Researcher: The target is DNA-binding protein HB1 from Actinomycetes.

Target sequence: MSVNRTELIAAIADRSGLSKSDADKAIAALQEVLVDSLSKGEAVKITGLLSVERTERAARKGRNPRTGDEIEIPAGYGVKISAGSNLKKAVSNK

Starting binder: SDELEVLAILADYFAELAANEGGDEDVVEAAMTIYNLVKNKEYDSLASKAKTTAKMLEKFIKKGKGSKQALKAAELLKELLLFVAELLQ

This is the structural model for those sequences.
């Protein structure tokens, strides 16, 4: 069971005192900032919560382990998301 | 291992192709999950996620909506996921 976008926005509005409309705008803006920052190669780091950064992917061959068939995988960029300490703490079983 | 490195690279490449072609959001997210599990060395979760993602890729391939390149990458990624899932048991 997961929290969807609509449920997330409602929860943010409730906790912050923002209207759902303003919370929605803030989430939409977060997406836009992340997209713009990563397109420039700039990481976004929210201490304790998460980080999002562009990584490099080297050109490689991929081989099917059953058939030996190969494809060429071109160089490119990946996206790495790392959990911050508050999230790690929240899920710890102690 | 070399298989995990290729898995991460292939998962990322497939996600790139599928995202750029307006592919299924769920399959893109599944591929990026595989990528992040390998990059973060979270191998305990990788085996079960690999099996689930392979099933999603099979559906993606059967629908045939991707480019030749995306479908070829999906087929290889599916096979590598199944191979890795067996190794991690």
């Amino acid at each position: 069971m997961s929290v969807n976008r609509t449920e997330l926005i409602a929860a943010i509005a409730d906790r912050s005192g923002l209207s759902k409309s303003d919370a929605d705008k803030a989430i939409a803006a977060l997406q836009e900032v992340l997209v713009d920052s990563l397109s420039k190669g700039e990481a976004v780091k929210i201490t304790g919560l998460l980080s999002v950064e562009r990584t490099e992917r080297a050109a490689r061959k991929g081989r099917n382990p059953r058939t030996g068939d190969e494809i060429e995988i071109p160089a490119g960029y990946g996206v790495k998301i790392s959990a911050g300490s508050n999230l790690k703490k929240a899920v710890s079983n102690k | 291992s070399d298989e995990l490195e290729v898995l991460a690279i292939l998962a990322d490449y497939f996600a790139e192709l599928a995202a750029n072609e307006g592919g299924d959001e769920d399959v893109v997210e599944a591929a990026m999950t595989i990528y992040n599990l390998v990059k973060n060395k979270e191998y305990d979760s990788l085996a079960s996620k690999a099996k689930t993602t392979a099933k999603m890729l099979e559906k993606f391939i059967k629908k045939g909506k991707g480019s030749k390149q995306a479908l070829k990458a999906a087929e290889l990624l599916k096979e590598l996921l199944l191979f890795v899932a067996e190794l991690l048991q």

Modeller: Every structure and binding outcome here comes from prediction, not measurement.

Researcher: The first trial changes the binder's Tyr35 to Phe in helix 2, where the tyrosine hydrogen-bonds to target Thr55. What does that do to affinity?

Modeller: Predicted affinity stays about the same, so the start remains the working design. Phe35 rests against target Val79, while binder Lys39 and Asn40 reach target Lys80 and Ser82. These contacts may offset the lost hydrogen bond.

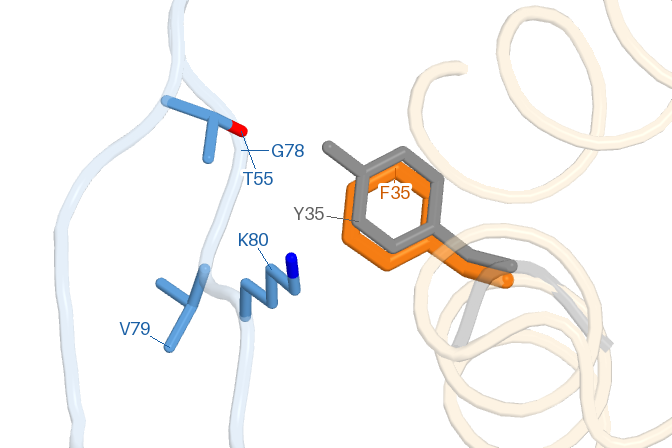
Tyr35 to Phe, with the old side chain gray, the new one orange, and target Thr55, Val79 and Lys80 blue. The close-ups each come from a single predicted structure, whose polar contacts are dashed; the description keeps to bonds found in a majority of the models.

Researcher: In helix 1, binder Glu16 forms a salt bridge with target Arg57. Does Glu16 to Val disrupt association?

Modeller: Yes, modelled association is weaker. Valine finds no steady partner, and binder Tyr13 and Tyr35 lose their contacts with target Arg57 and Thr55. The glutamate probably helps hold that arginine in position.

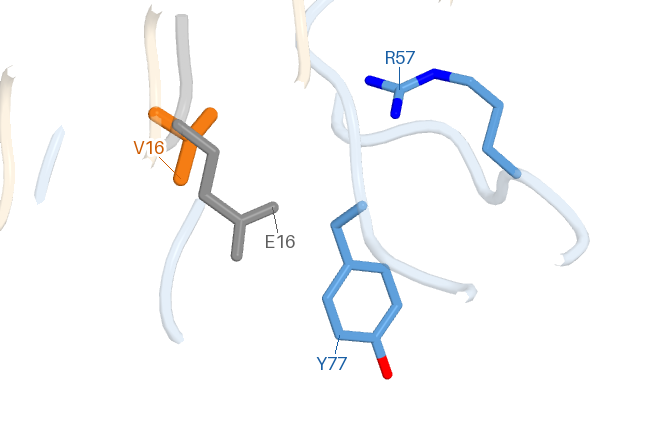
Glu16 to Val, with target Arg57 and Tyr77.

Researcher: Binder Met32, in helix 2, lies against target Val79. Should I expect Met32 to Tyr to boost binding?

Modeller: No, expect a steep decline. Tyrosine makes no lasting contact with the target. Its rigid ring may not fit where the flexible methionine does.

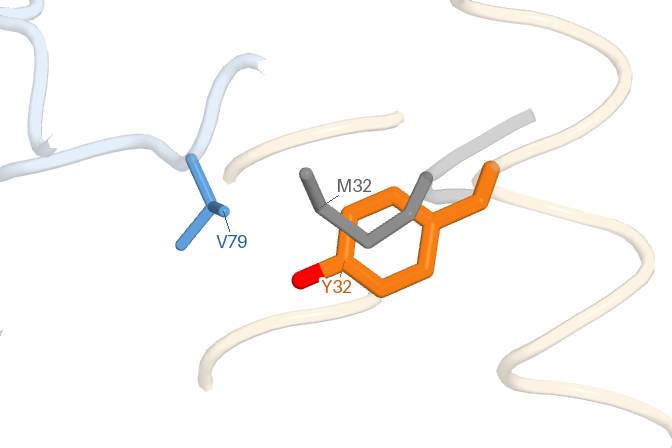
Met32 to Tyr, with target Val79.

Researcher: The next trial pairs Ile9 to Phe with Asp12 to Ala in helix 1. Ile9 touches target Arg57, Arg60 and Ile73, and Asp12 makes a salt bridge with Arg57. Should this variant bind worse than the working design?

Modeller: Yes, it is predicted to bind far worse. No reliable pose emerges, so there are no new contacts to interpret. Added bulk, a lost charge pair or both could be responsible.

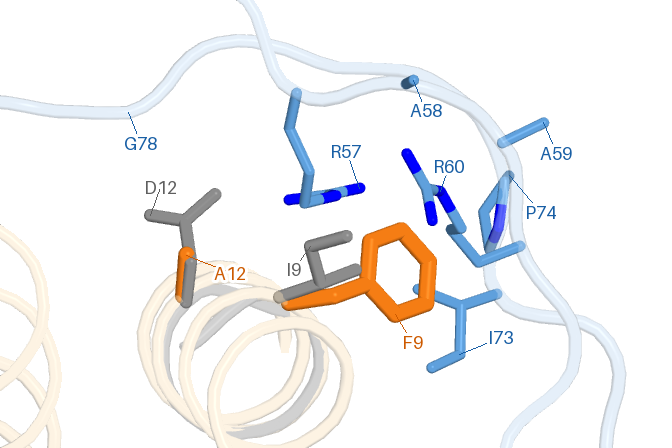
Ile9 to Phe and Asp12 to Ala, laid onto the earlier design's pose near target Arg57, Arg60 and Ile73.

Researcher: Binder Tyr13, also in helix 1, sits against target Arg57, Ile73 and Pro74. Is Tyr13 to Leu likely to harm binding?

Modeller: Yes, severe harm is predicted, and the binder cannot be placed with confidence. Leucine is hydrophobic too, which suggests that this patch needs something more, perhaps the broad face of an aromatic ring.

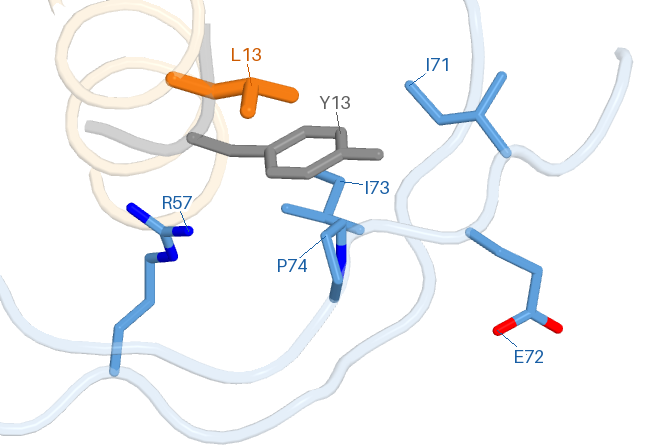
Tyr13 to Leu, with target Arg57, Ile73 and Pro74.

Researcher: Val6 to Met in helix 1 comes with Leu80 to Thr in helix 4. Val6 only grazes target Gly62, and Leu80 rests on target Pro65. What happens to affinity?

Modeller: Predicted affinity rises, and both substitutions enter the working design. Met6 lies along target Arg60 and Gly62, Thr80 just brushes Pro65, and binder Lys39 meets target Lys80. Methionine's longer reach is a plausible reason, but neither substitution is tested alone.

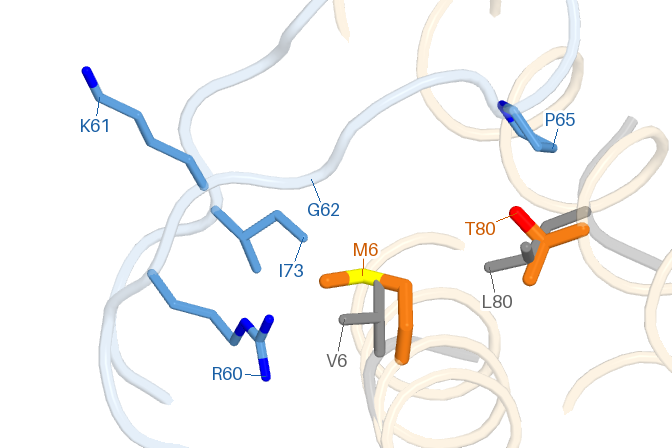
Val6 to Met and Leu80 to Thr, with target Arg60, Gly62 and Pro65.

Researcher: Next are Tyr13 to Trp and, in helix 4, Leu76 to His. Tyr13 covers target Arg57, Ile73 and Pro74, while Leu76 touches target Gly62, Arg63, Asn64 and Ile71. Does the pair disrupt association?

Modeller: Yes, computed association weakens. Trp13 keeps the same partners, and His76 hydrogen-bonds to Asn64 and still touches Ile71. Binder Leu10, Thr80 and Phe83 gain contacts, but Tyr35, Asn36 and Lys39 lose theirs. Loosening helix 2 may outweigh the gains, though either substitution could be the cause.

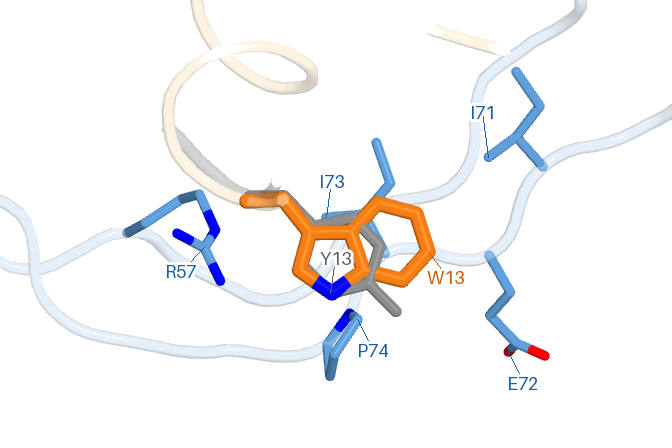
Tyr13 to Trp, with target Arg57, Ile73 and Pro74.

Researcher: Binder Met6 contacts target Arg60 and Gly62, and binder Asp12 pairs with target Arg57. Should I expect a boost from Met6 to Gln with Asp12 to Glu?

Modeller: No, expect a decline. The pose shifts, with Gln6 hydrogen-bonding to the backbone of target Arg63 and Glu12 bridging Arg57 and Arg60. Other contacts form near the start of helix 1, but binder Glu5 loses its salt bridge and binder Ile9 leaves target Arg57 and Ile73. The new position seems to suit the helix less well.

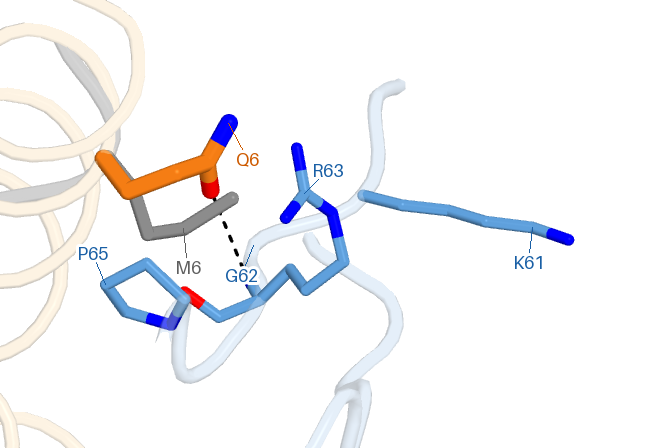
Met6 to Gln, with the old binder laid onto the new pose near target Gly62, Arg63 and Pro65.

Researcher: Binder Glu5, in helix 1, has a salt bridge to target Arg60. Should the Glu5 to Asp variant bind worse than the working design?

Modeller: No, it is predicted to bind about as well, and Glu5 stays. The shorter aspartate has no steady target contact, so this salt bridge appears dispensable.

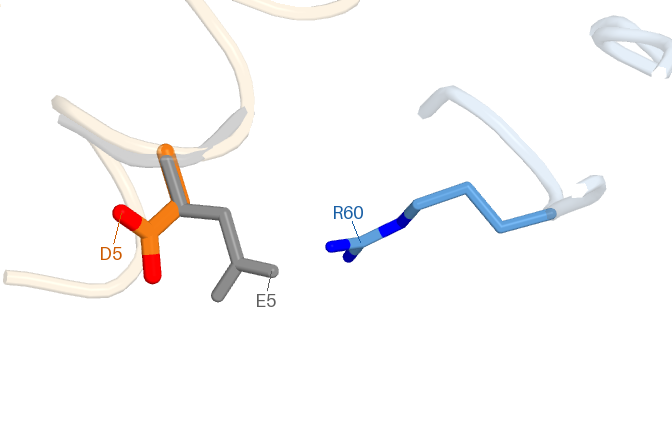
Glu5 to Asp, with target Arg60.

Researcher: Is Leu76 to Phe likely to be harmful, given that the binder's leucine lies against target Gly62, Arg63, Asn64 and Ile71?

Modeller: No, it is predicted to be beneficial, and Phe76 joins the working design. The ring gives up Gly62, keeps the other partners and extends to target Asp69 and Glu70. It may fit the surface across these two strands better than leucine does.

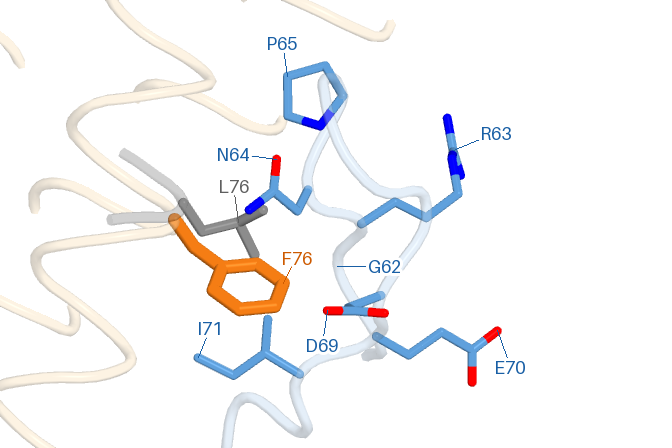
Leu76 to Phe, with target Arg63, Asn64, Asp69, Glu70 and Ile71.

Researcher: In the working design, Asn40 of helix 2 hydrogen-bonds to the target's Ser82 and Ile81 backbone, and Glu75 of helix 4 pairs with target Arg66. What do Asn40 to Trp and Glu75 to Ala together do to affinity?

Modeller: They reduce predicted affinity. Neither new residue holds a target contact, and binder Tyr35, Asn36 and Lys39 lose theirs too. The missing polar interactions probably explain the drop, but the two sites' shares cannot be separated.

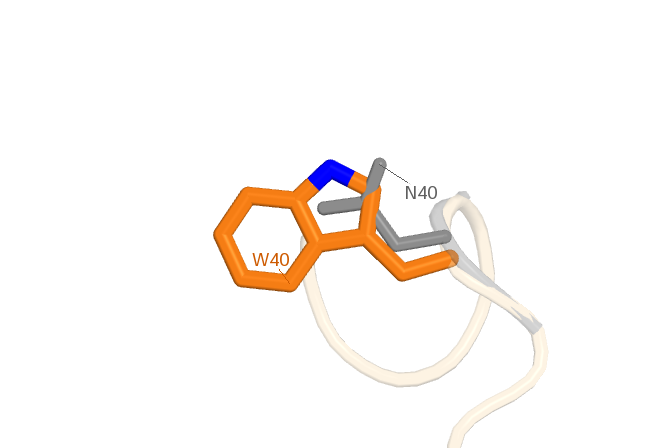
Asn40 to Trp, with the old binder laid onto the new pose and no target residue close enough to draw.

Researcher: Binder Ile9 sits among target Arg57, Arg60 and Ile73. Does Ile9 to Asp disrupt association?

Modeller: No, modelled association is stronger, and Asp9 is carried forward. It keeps those neighbours and adds a salt bridge to Arg60. A site flanked by arginines probably suits a small acid better than a purely hydrophobic side chain.

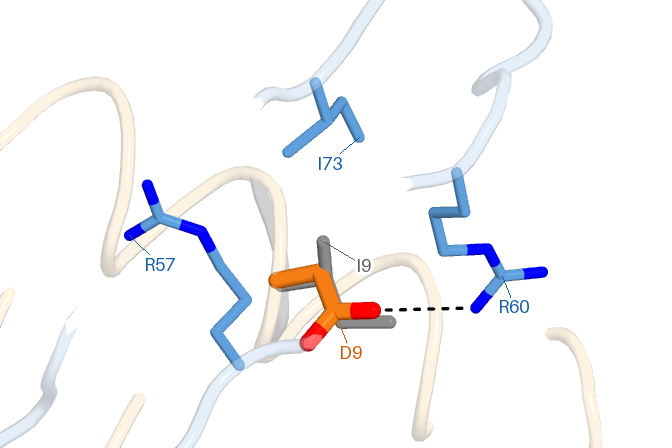
Ile9 to Asp, with target Arg57, Arg60 and Ile73.

Researcher: In helix 2, Tyr35 hydrogen-bonds to target Thr55, and Asn36 to the backbone of target Val79 and Ile81. Should I expect Tyr35 to Arg with Asn36 to His to boost binding?

Modeller: No, a decline is expected. Arg35 still bonds to Thr55, but His36 has no stable partner, and binder Lys39 and Asn40 lose their hold. Histidine may be unable to copy the way an amide pairs with a strand's backbone, although the arginine could also contribute.

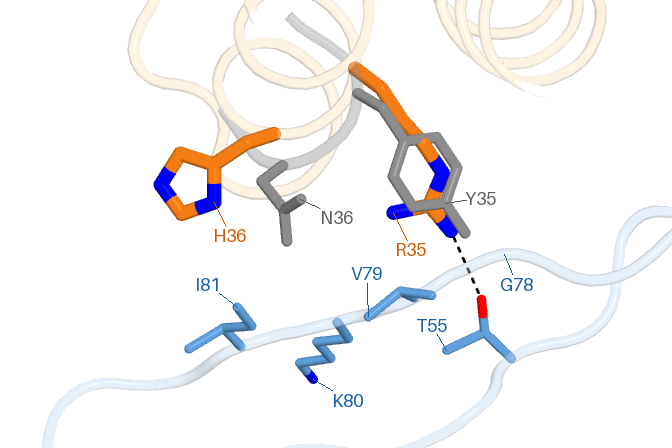
Tyr35 to Arg and Asn36 to His, with target Thr55, Val79 and Ile81.

Researcher: Asp12 to Ser and Asn40 to Phe replace a salt-bridge partner of target Arg57 and a hydrogen-bond partner of target Ile81 and Ser82. Should this variant bind worse than the working design?

Modeller: Yes, the prediction is worse. Ser12 hydrogen-bonds to Arg57, and Phe40 lies over target Lys80, Ile81 and Ser82. Binder Met32 and Tyr35 gain contacts, while binder Asn36 loses target Val79 and binder Lys39 loses Lys80. The added packing apparently fails to replace the charge pair and backbone bonds.

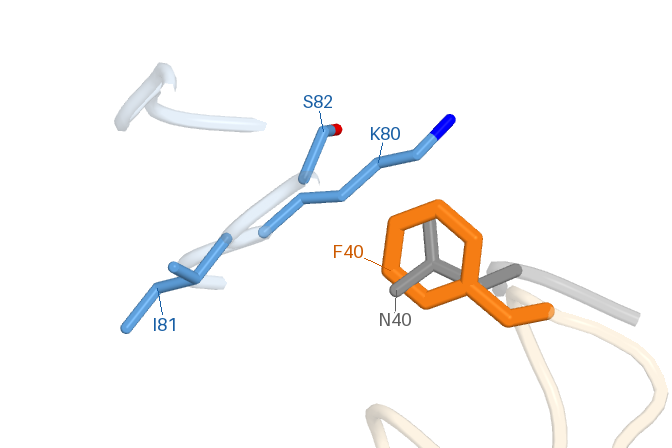
Asn40 to Phe, with target Lys80, Ile81 and Ser82.

Researcher: Binder Ala73, in helix 4, only skims target Ile71. Is Ala73 to Val likely to harm binding?

Modeller: No, it is predicted to be neutral, so Ala73 stays. Valine makes fuller contact with Ile71, but may add little because binder Lys72 and Phe76 already touch that residue.

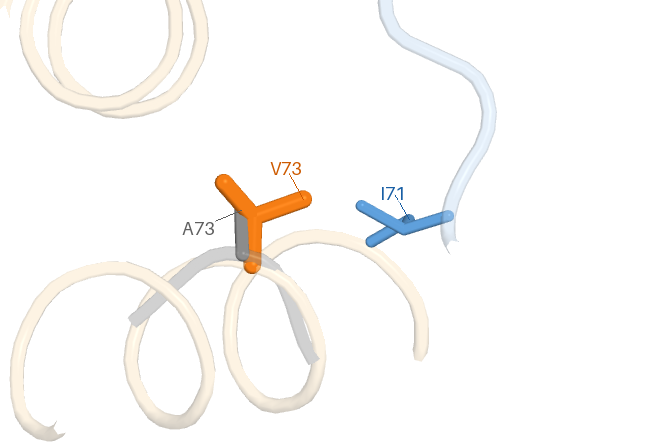
Ala73 to Val, with target Ile71.

Researcher: Further along helix 4, Glu79 touches target Asn64, Pro65 and Arg66, forming a salt bridge with the arginine. What does Glu79 to Asp do to affinity?

Modeller: It leaves predicted affinity about level, and Glu79 is kept. Aspartate loses Pro65 but retains the salt bridge and hydrogen-bonds to Asn64, while binder Lys78 comes near the similarly charged Arg66. These gains and costs may cancel.

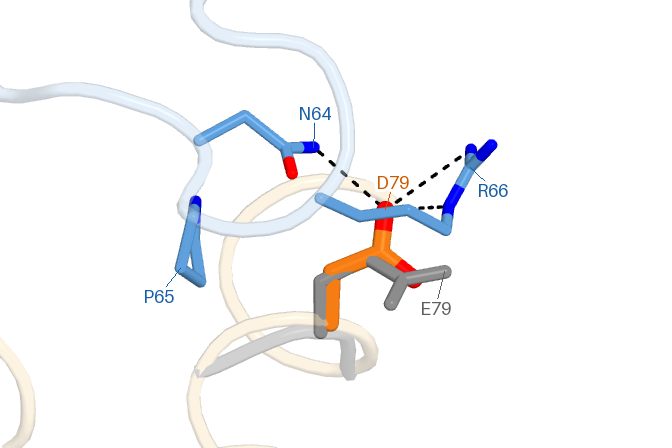
Glu79 to Asp, with target Asn64, Pro65 and Arg66.

Researcher: Binder Phe76 spans target Arg63, Asn64, Asp69, Glu70 and Ile71. Does Phe76 to Ile disrupt association?

Modeller: No, computed association is essentially unaffected, and Phe76 remains. Isoleucine keeps Arg63, Asn64 and Ile71, and binder Gln69 now also meets Ile71. A ring therefore seems unnecessary here. The contacts do not clearly explain why isoleucine matches phenylalanine when leucine falls short.

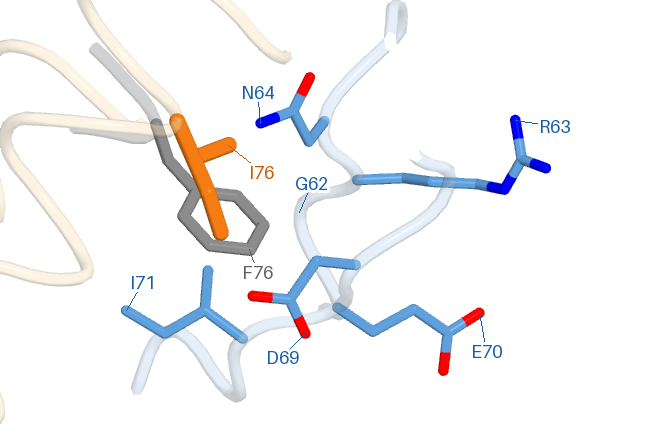
Phe76 to Ile, with target Arg63, Asn64 and Ile71.

Researcher: Binder Asp2, at the start of helix 1, forms a salt bridge with target Arg60. Should the Asp2 to His variant bind worse than the working design?

Modeller: No, about the same binding is predicted, and Asp2 stays. Histidine hardly reaches Arg60. With binder Asp9 also pairing with that arginine, the acid at position 2 may be redundant.

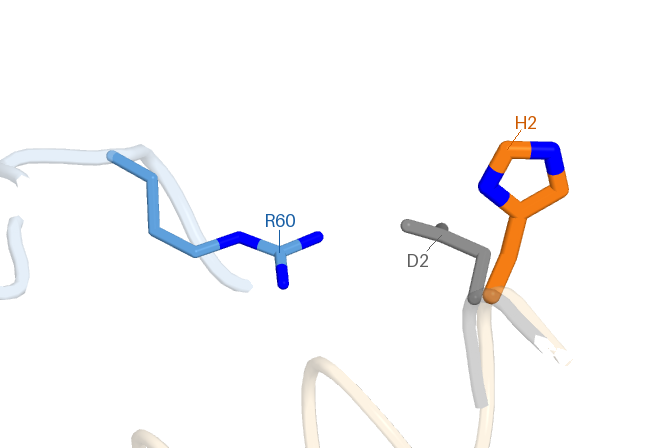
Asp2 to His, with target Arg60.

Researcher: Binder Asp12 lies against target Arg57 in a salt bridge. Is Asp12 to Lys likely to be harmful?

Modeller: Yes, a large loss of binding is predicted. Lysine touches target Gly78 instead, binder Tyr13 loses Arg57, and binder Asn36 loses its bonds to the target backbone. Placing a positive charge by the arginine probably causes repulsion that unsettles both helices.

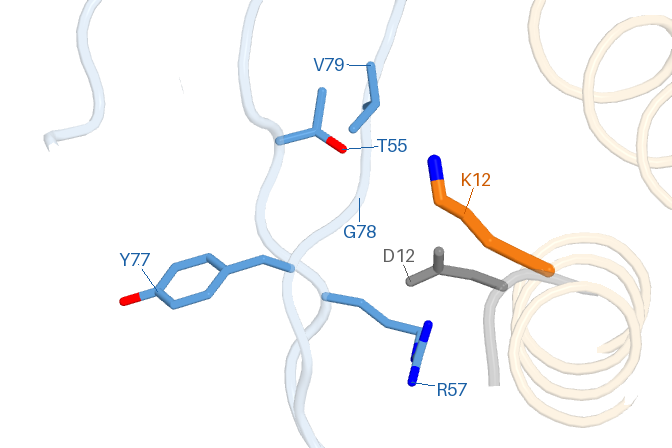
Asp12 to Lys, with target Arg57, Gly78 and Val79.

Researcher: Which design is best overall?

Modeller: It is the working design carrying Val6 to Met, Ile9 to Asp, Leu76 to Phe and Leu80 to Thr. It is predicted to bind far better than the start, and its interface is modelled with confidence.

Final sequence: SDELEMLADLADYFAELAANEGGDEDVVEAAMTIYNLVKNKEYDSLASKAKTTAKMLEKFIKKGKGSKQALKAAEFLKETLLFVAELLQ

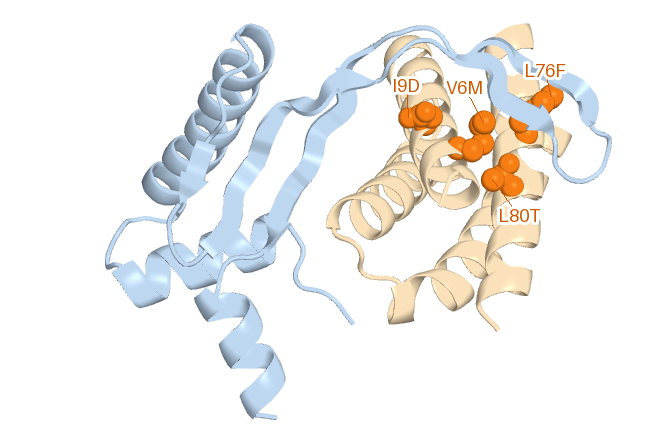
The whole final complex, with the target pale blue, the binder pale orange and the side chains that differ from the start as orange spheres.

Researcher: What does this target want from a binder?

Modeller: The predictions favor an acidic face on helix 1, with Asp9, Asp12 and Glu16 meeting target Arg57 and Arg60, and Tyr13 covering target Ile73 and Pro74. The acids at positions 2 and 5 seem to matter less. Met6 is favored together with Thr80, though their separate effects are unknown.

On helix 2, they favor the small amides of Asn36 and Asn40, which bond to the target strand from Val79 to Ser82, although that evidence comes from paired substitutions. Position 35 accepts Tyr or Phe. On helix 4, they favor hydrophobic Phe or Ile at 76 against target Ile71, and accept either acid at 79 beside target Arg66.

The substitutions to avoid, by these predictions, are a positive charge at binder position 12, leucine at 13, valine in place of the acid at 16 and tyrosine at 32. Variants with rings at 9, 36 or 40 also fare worse, though always alongside a second substitution. Extra contact alone is a poor guide, especially when it costs the interactions with target Arg57 or the target's backbone.